Client: How does a binder hold on to a helical surface where acidic side chains, small hydroxyl groups and hydrophobic patches lie side by side? My target is the antibiotic biosynthesis monooxygenase from Desulfomicrobium.

Target sequence: MIISLIKIYPATGHAADIIDVFQSVKVLLASVPDCLHATVSIEGDENGAIFYLEKWRSREALDDHLRSSTYMMVLEALEFSCKNPEVSFFDGVEVGGLDVVEIARSVTASFS

Starting minibinder, 83 residues: MSESLREVLELAKEKLEELRRFLEENESSPEAYQTAQDVMMEFFQALGRLFPEVTKDELFAVRREFRKELRRIYQEGQRRKRQ

This is the structural model for those sequences.
């Protein structure tokens, strides 16, 4: 499973343009079975960065997406960044959900 | 509002209607939607050349609303197909 994470630093007045592009990308990806998830979010502060996340079933599915016309829209959104956008890809497996938190926070039996 | 921006808005309205019909004729397929996005980009590039007195920020704002409406039209067509 591949995670694609993009962090964009919106140029002044262009956060809406970036979000609009990513919302259209999400709509297109909703019809792509190998795209397991796509979401766009904004940091809550005044000059908040925009994060765009995609989850892909396989590396090959991601590579096909990277070659596609849909990905040209992603590249368009990157042009609105006032600093170099940060693009990262991760290959891995989901290790769990809230149970990971519960296990980590579990107090073993007190001995003393 | 400038006369040039008013002309851009009228041309954008006409193009949006054209793309709405295109999506309907193509059963709101994802491929048709991608084509419509490409057409929109070419169209706004041409508008930028034809109306140099309209600022890039003004054109981006018009394109943003255009893309939002195009997305709404596509999604409505998708919903109709799913019953």
């Amino acid at each position: 499973m591949i995670i694609s994470l993009i962090k964009i630093y919106p140029a002044t007045g262009h956060a809406a343009d970036i979000i609009d592009v990513f919302q259209s990308v999400k709509v297109l990806l909703a019809s792509v079975p190998d795209c397991l998830h796509a979401t766009v979010s904004i940091e809550g502060d005044e000059n908040g960065a925009i994060f765009y996340l995609e989850k892909w079933r396989s590396r090959e599915a991601l590579d096909d997406h990277l070659r596609s016309s849909t990905y040209m829209m992603v590249l368009e959104a990157l042009e609105f960044s006032c600093k170099n956008p940060e693009v990262s890809f991760f290959d891995g497996v989901e290790v769990g959900g809230l149970d990971v938190v519960e296990i980590a926070r579990s107090v073993t039996a007190s001995f003393s | 509002m400038s006369e040039s921006l008013r002309e851009v808005l009228e041309l954008a309205k006409e193009k949006l209607e054209e793309l709405r019909r295109f999506l309907e004729e193509n059963e709101s397929s994802p491929e048709a939607y991608q084509t419509a996005q490409d057409v929109m980009m070419e169209f706004f590039q041409a508008l930028g050349r034809l109306f140099p007195e309209v600022t890039k920020d003004e054109l981006f704002a018009v394109r943003r609303e255009f893309r939002k409406e195009l997305r709404r039209i596509y999604q409505e067509g998708q919903r109709r197909k799913r019953q």

Consultant: It has to cover the hydrophobic patches while giving partners to the polar groups it shields from water. Here binder helix 2 faces target L28, T70 and M73, while helix 3 runs past target D17, D20, S24 and V27. All structures and binding outcomes are computed, and none has been checked by experiment.

Client: With that design as the parent sequence, what does R67K do in the first round?

Consultant: It is predicted to bind far worse. On helix 3, R67 lies against target D20, V21 and S24 and forms salt bridges with D20 and E76. The lysine variant has no reliable pose, which suggests that positive charge alone cannot replace arginine's broad guanidinium group.

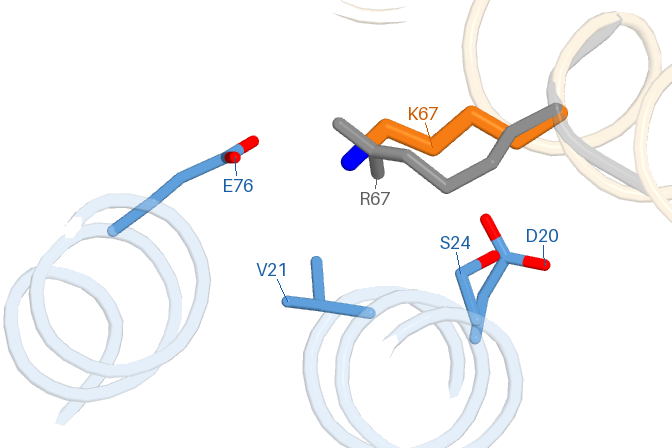
R67K, overlaid on the parent's pose near target D20, V21, S24 and E76, with the old side chain gray, the new one orange and target residues blue. These views use one predicted model apiece and draw its polar contacts as dashes; the text counts only contacts that most of the models share.

Client: And R67M?

Consultant: Predicted binding is worse. Methionine is long but cannot form salt bridges with target D20 and E76. Its placement is uncertain, so contacts don't explain why it costs less than lysine.

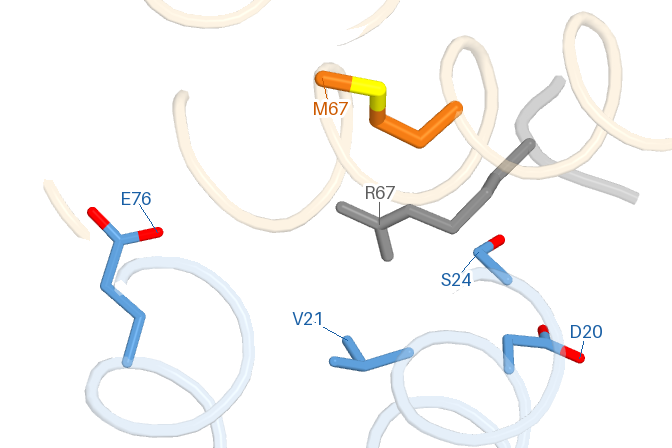
R67M beside target D20, V21, S24 and E76.

Client: What about Y33F with Q37F, on helix 2?

Consultant: The pair is predicted to bind worse. Binder Y33 hydrogen-bonds to target S24 and rests on V27 and L28, while Q37 meets target M73. The variant cannot be placed with confidence. Both edits remove polar groups, and either could be responsible.

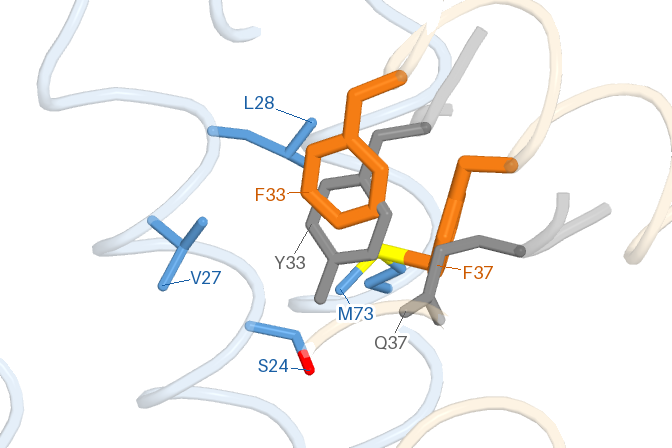
Y33F and Q37F with target S24, V27, L28 and M73.

Client: How do Q37E and R71V fare together?

Consultant: This variant is expected to bind worse, and its pose is unresolved. On helix 3, R71 forms a salt bridge with target D20 and hydrogen-bonds to that residue's backbone and to S24. Valine's side chain can do none of this, though the round cannot separate that loss from the new charge near target M73.

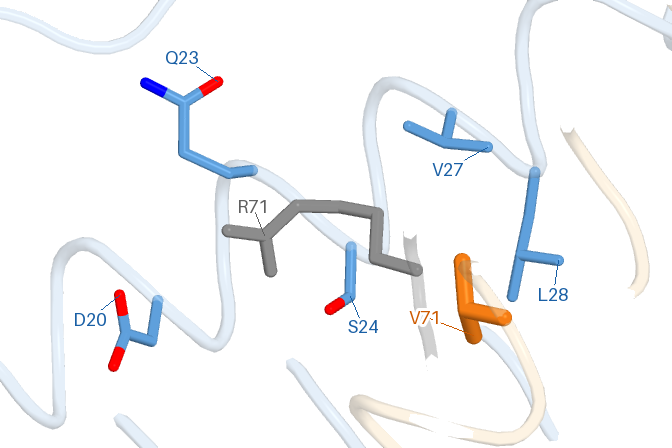
R71V among target D20, Q23, S24, V27 and L28.

Client: What happens with P30R?

Consultant: It is predicted to bind better, and joins the parent sequence. On helix 2, proline only touches target S31. Arginine instead contacts target L28 and V32 and hydrogen-bonds to T70 and the L28 backbone. Binder Q34 also gains a hydrogen bond to the target T70 backbone. Reach and hydrogen-bond donors probably suit this edge of the site.

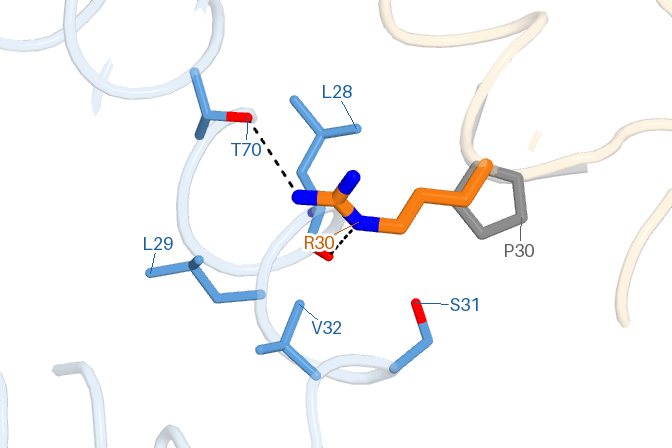
P30R with target L28, S31, V32 and T70.

Client: And R30Y at the same position?

Consultant: The prediction is far worse binding, with no dependable pose. A rigid aromatic ring presumably cannot reproduce arginine's links to target T70 and the L28 backbone.

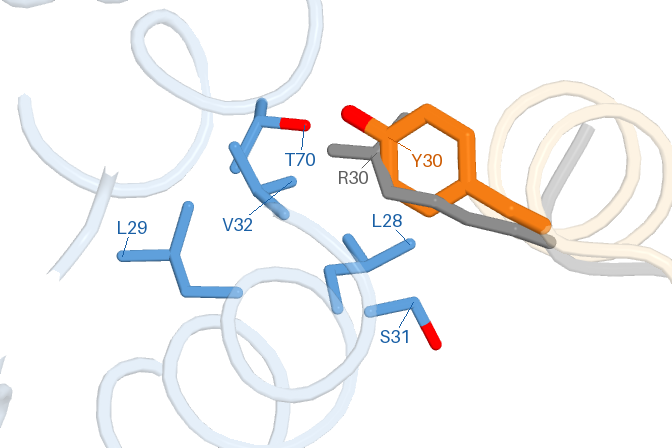
R30Y near target L28, S31, V32 and T70.

Client: What does R64L do on helix 3?

Consultant: Leucine is predicted to bind far worse. R64 lies along target A16, D17 and D20, forming a salt bridge with D17. No convincing complex emerges for the variant, plausibly because it offers only hydrocarbon to an acidic patch.

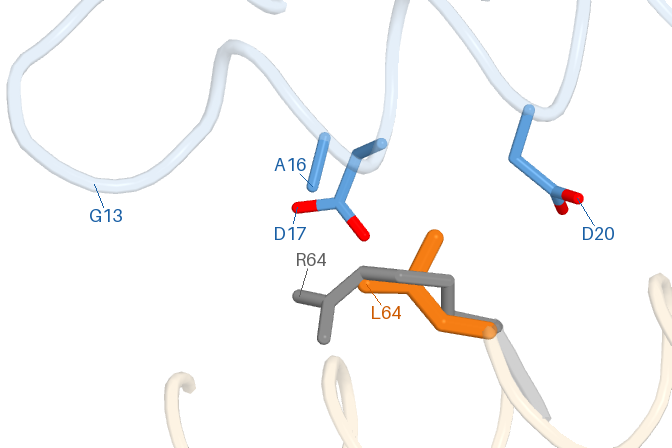
R64L, overlaid on the parent's pose by target A16, D17 and D20.

Client: How about R71T?

Consultant: Modelled binding is far worse. In this parent, R71 pairs with target D20, hydrogen-bonds to its backbone and to Q23 and S24, and touches V27. Threonine is probably too short to span them, although its pose is too uncertain to tell.

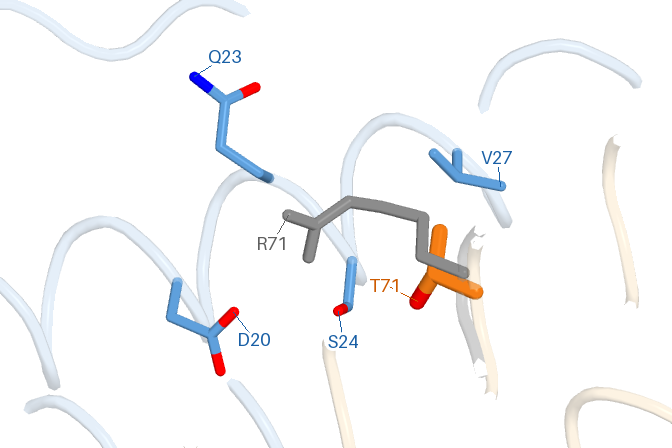
R71T facing target D20, Q23, S24 and V27.

Client: What comes of M41R with F60Y?

Consultant: Together they are predicted to bind better, and both enter the parent sequence. On helix 2, M41 merely rests against target E76, whereas arginine adds a salt bridge to it and contact with M72. On helix 3, Y60 keeps phenylalanine's contacts with target H14 and F80. The charge pair is a plausible cause, but neither edit is tested alone.

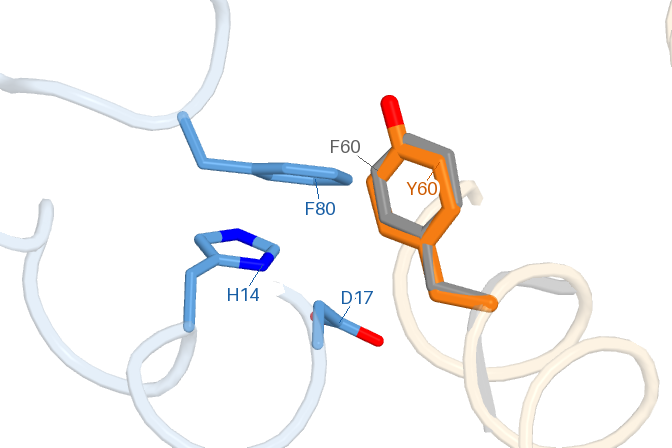
F60Y beside target H14, D17 and F80.

Client: What does Q37W give?

Consultant: It is predicted to bind worse. Tryptophan keeps target M73, reaches V21 and S24, and hydrogen-bonds to E76, while binder Y33, R67 and K68 also gain contacts. However, binder Q34 loses its packing and backbone hydrogen bond with target T70, and binder R64 loses target D20. The bulky ring may shift the interface at a cost that outweighs its gains.

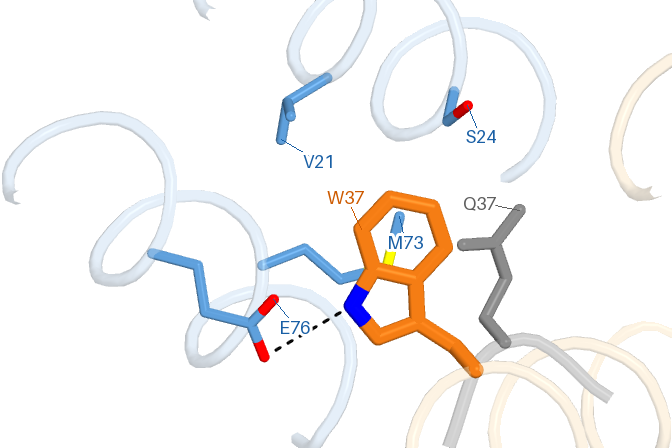
Q37W among target V21, S24, M73 and E76.

Client: And R41S combined with R63G?

Consultant: Expected binding is far worse, and the binder finds no clear placement. Serine gives up the charge that R41 presents to target E76. Binder R63 only grazes target F80 in this parent, but glycine could destabilize helix 3, so either edit may matter.

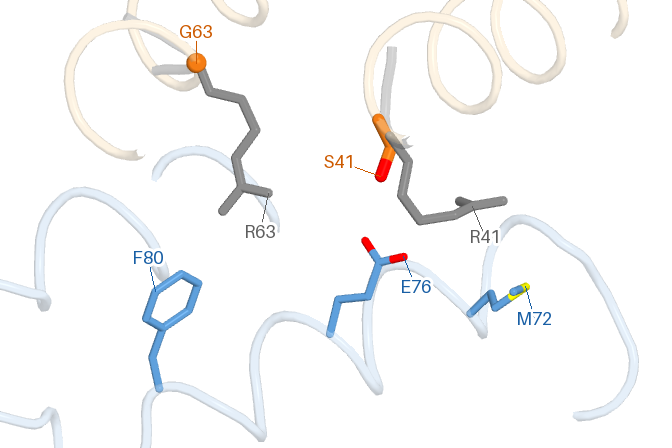
R41S and R63G, overlaid on the parent's pose near target M72, E76 and F80.

Client: What about V62A?

Consultant: It is predicted to bind about the same, so the parent sequence keeps valine. Neither side chain at this helix 3 position steadily touches the target. Binder D38 gains a hydrogen bond to target S69 and binder R67 loses contact with target S24, with no evident net effect.

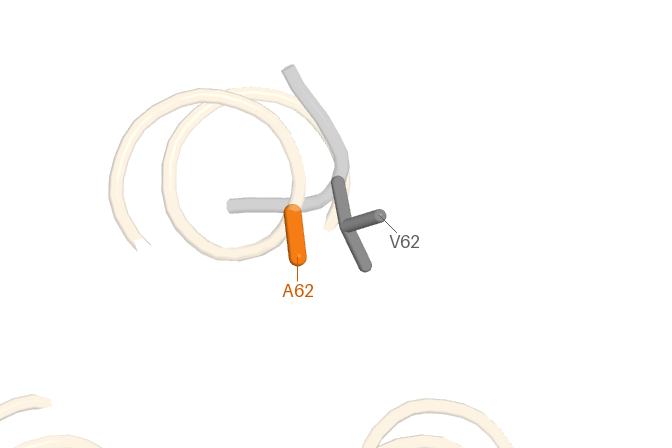
V62A, with no target residue close enough to draw.

Client: How does the round with R67P and R71W go?

Consultant: That variant is predicted to bind far worse and lacks a trustworthy pose. Both arginines form salt bridges with target D20, which neither replacement can do. Proline may also distort helix 3.

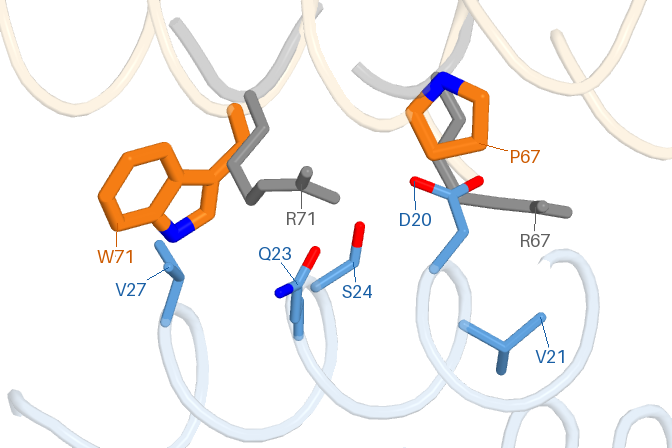
R67P and R71W, overlaid on the parent's pose by target D20, V21, Q23, S24 and V27.

Client: And R30I with R64N?

Consultant: Far worse binding is predicted, with the geometry unresolved. Isoleucine's side chain cannot supply R30's hydrogen bonds to target L28 and T70, and neutral asparagine cannot replace R64's salt bridge with target D17. Their separate costs are unknown.

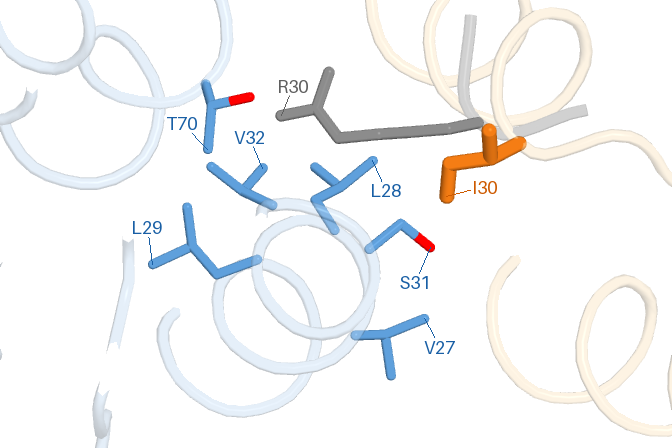
R30I near target L28, S31, V32 and T70.

Client: What does R71T do now that the parent sequence has R41 and Y60?

Consultant: It is predicted to bind worse. This time there is a pose to inspect: threonine only brushes target S24 and V27, and the bonds to D20, Q23 and S24 are gone. Binder R41 also loses its salt bridge with target E76, and binder R67 its contact with target S24. R71 may therefore help seat the wider interface.

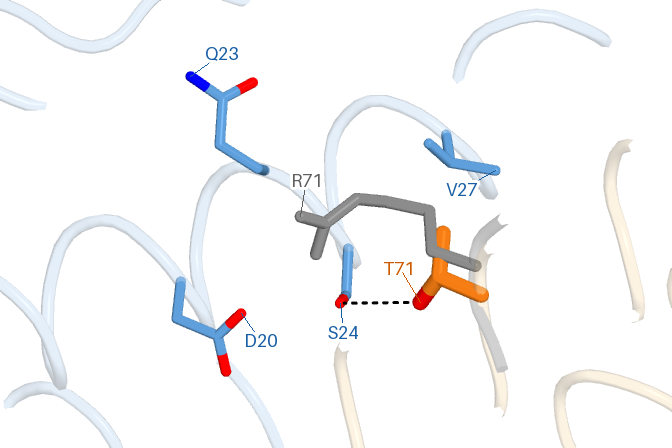
R71T with target D20, Q23, S24 and V27.

Client: What about R30P together with Q34K?

Consultant: The combination is expected to bind far worse. Proline returns to target S31, giving up arginine's hydrogen bonds. On helix 2, Q34 touches target L28, S69 and T70 and hydrogen-bonds to T70's side chain and backbone, whereas lysine retains only S69. Losing T70 from both positions is a likely cause.

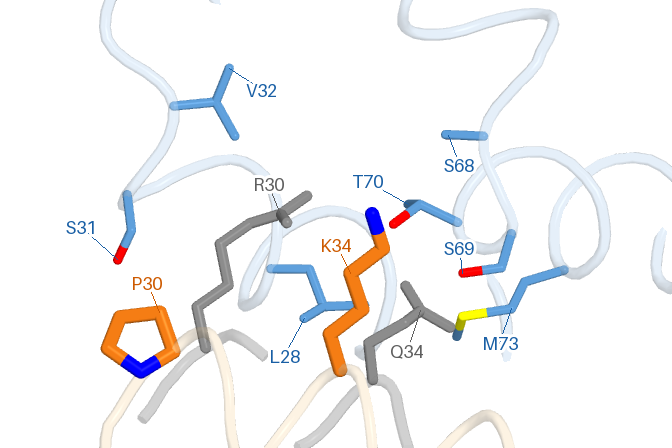
R30P and Q34K with target L28, S31, V32, S69 and T70.

Client: How do R41F and Y74Q fare?

Consultant: They are predicted to bind far worse. Phenylalanine still touches target E76 but loses the salt bridge and the M72 contact. On helix 3, Y74 covers target V27, which glutamine scarcely reaches. Lost charge pairing and lost hydrophobic cover could both contribute.

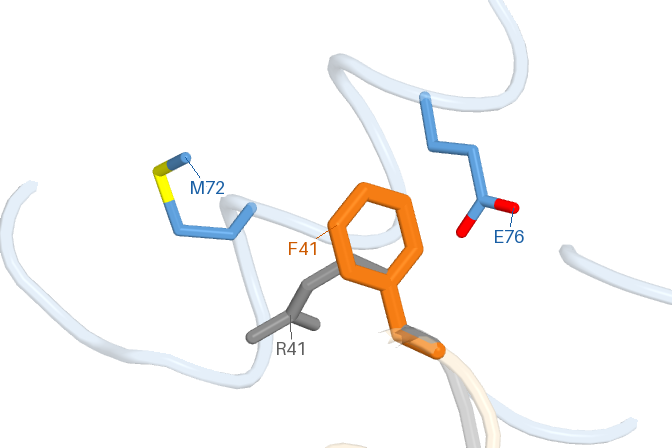
R41F beside target M72 and E76.

Client: And Q37E on its own?

Consultant: Predicted binding is better, and the parent sequence takes the edit. Glutamate keeps the contact with target M73 and adds a hydrogen bond to S24, while binder Y33 regains its own bond to that serine. A carboxylate is a good acceptor for a hydroxyl and probably fits here better than an aromatic ring. This points toward R71V as the trouble in the earlier pairing, although the parent differs.

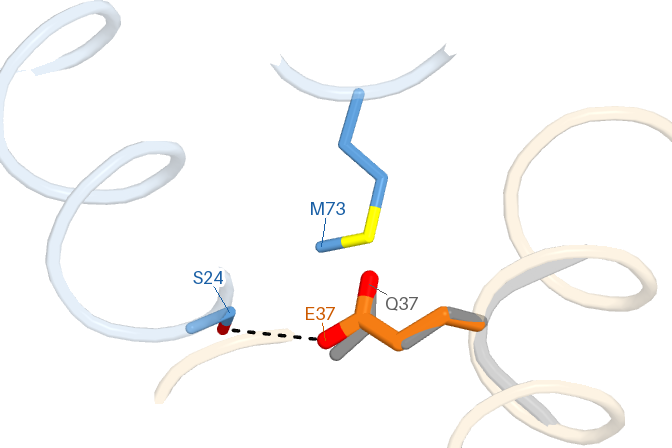
Q37E with target S24 and M73.

Client: What happens with R67Y and Q75Y?

Consultant: This pair is predicted to bind far worse, without a credible pose. In the parent, R67 bridges target D20 and E76, and Q75, further along helix 3, touches target V27. Losing the arginine would fit the other edits at position 67, but Q75Y is never isolated.

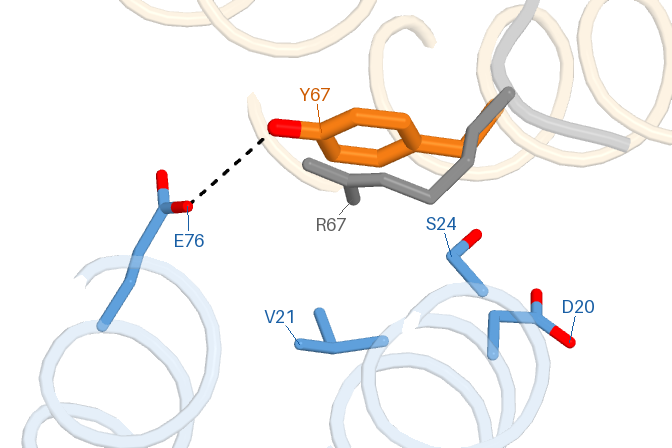
R67Y near target D20, V21, S24 and E76.

Client: Which design comes out best overall?

Consultant: The one carrying P30R, Q37E, M41R and F60Y. It is predicted to bind far better than the start, with a confidently modelled interface.

Final sequence: MSESLREVLELAKEKLEELRRFLEENESSREAYQTAEDVMREFFQALGRLFPEVTKDELYAVRREFRKELRRIYQEGQRRKRQ

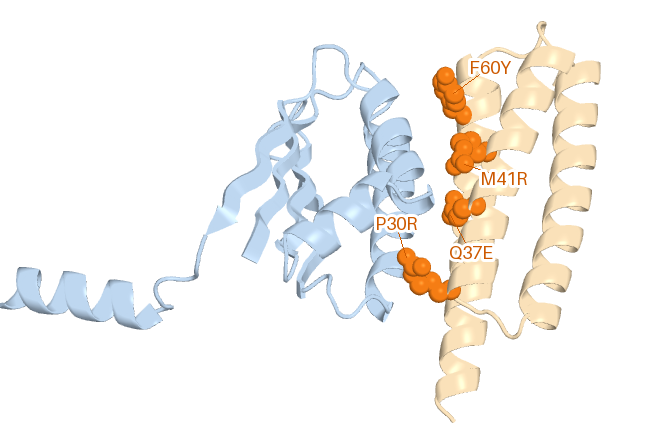
The whole final complex, with the target pale blue, the binder pale orange and side chains that differ from the start as orange spheres.

Client: So what does this target want from a binder?

Consultant: The predictions favor arginines at binder positions 64, 67 and 71, along one face of helix 3. R64 pairs with target D17, R67 with D20 and E76, and R71 with D20 while hydrogen-bonding to S24. On helix 2 they favor hydrogen-bonding side chains: R30 for target T70 and the L28 backbone, Q34 for T70, and E37 and Y33 for S24. Binder Y60 offers a ring to target H14 and F80, and binder Y74 does so to target V27.

The evidence for binder positions 33, 34, 41, 60 and 74 comes from paired edits, so it is less certain. R41 needs particular caution, since its salt bridge with target E76 appears in an earlier parent but not among the final contacts.

The predictions argue against shortening or neutralizing the arginines at 30, 64, 67 and 71, and even against lysine at 67. They also disfavor tyrosine at 30 and tryptophan at 37, where touching more of the target still comes with worse modelled binding.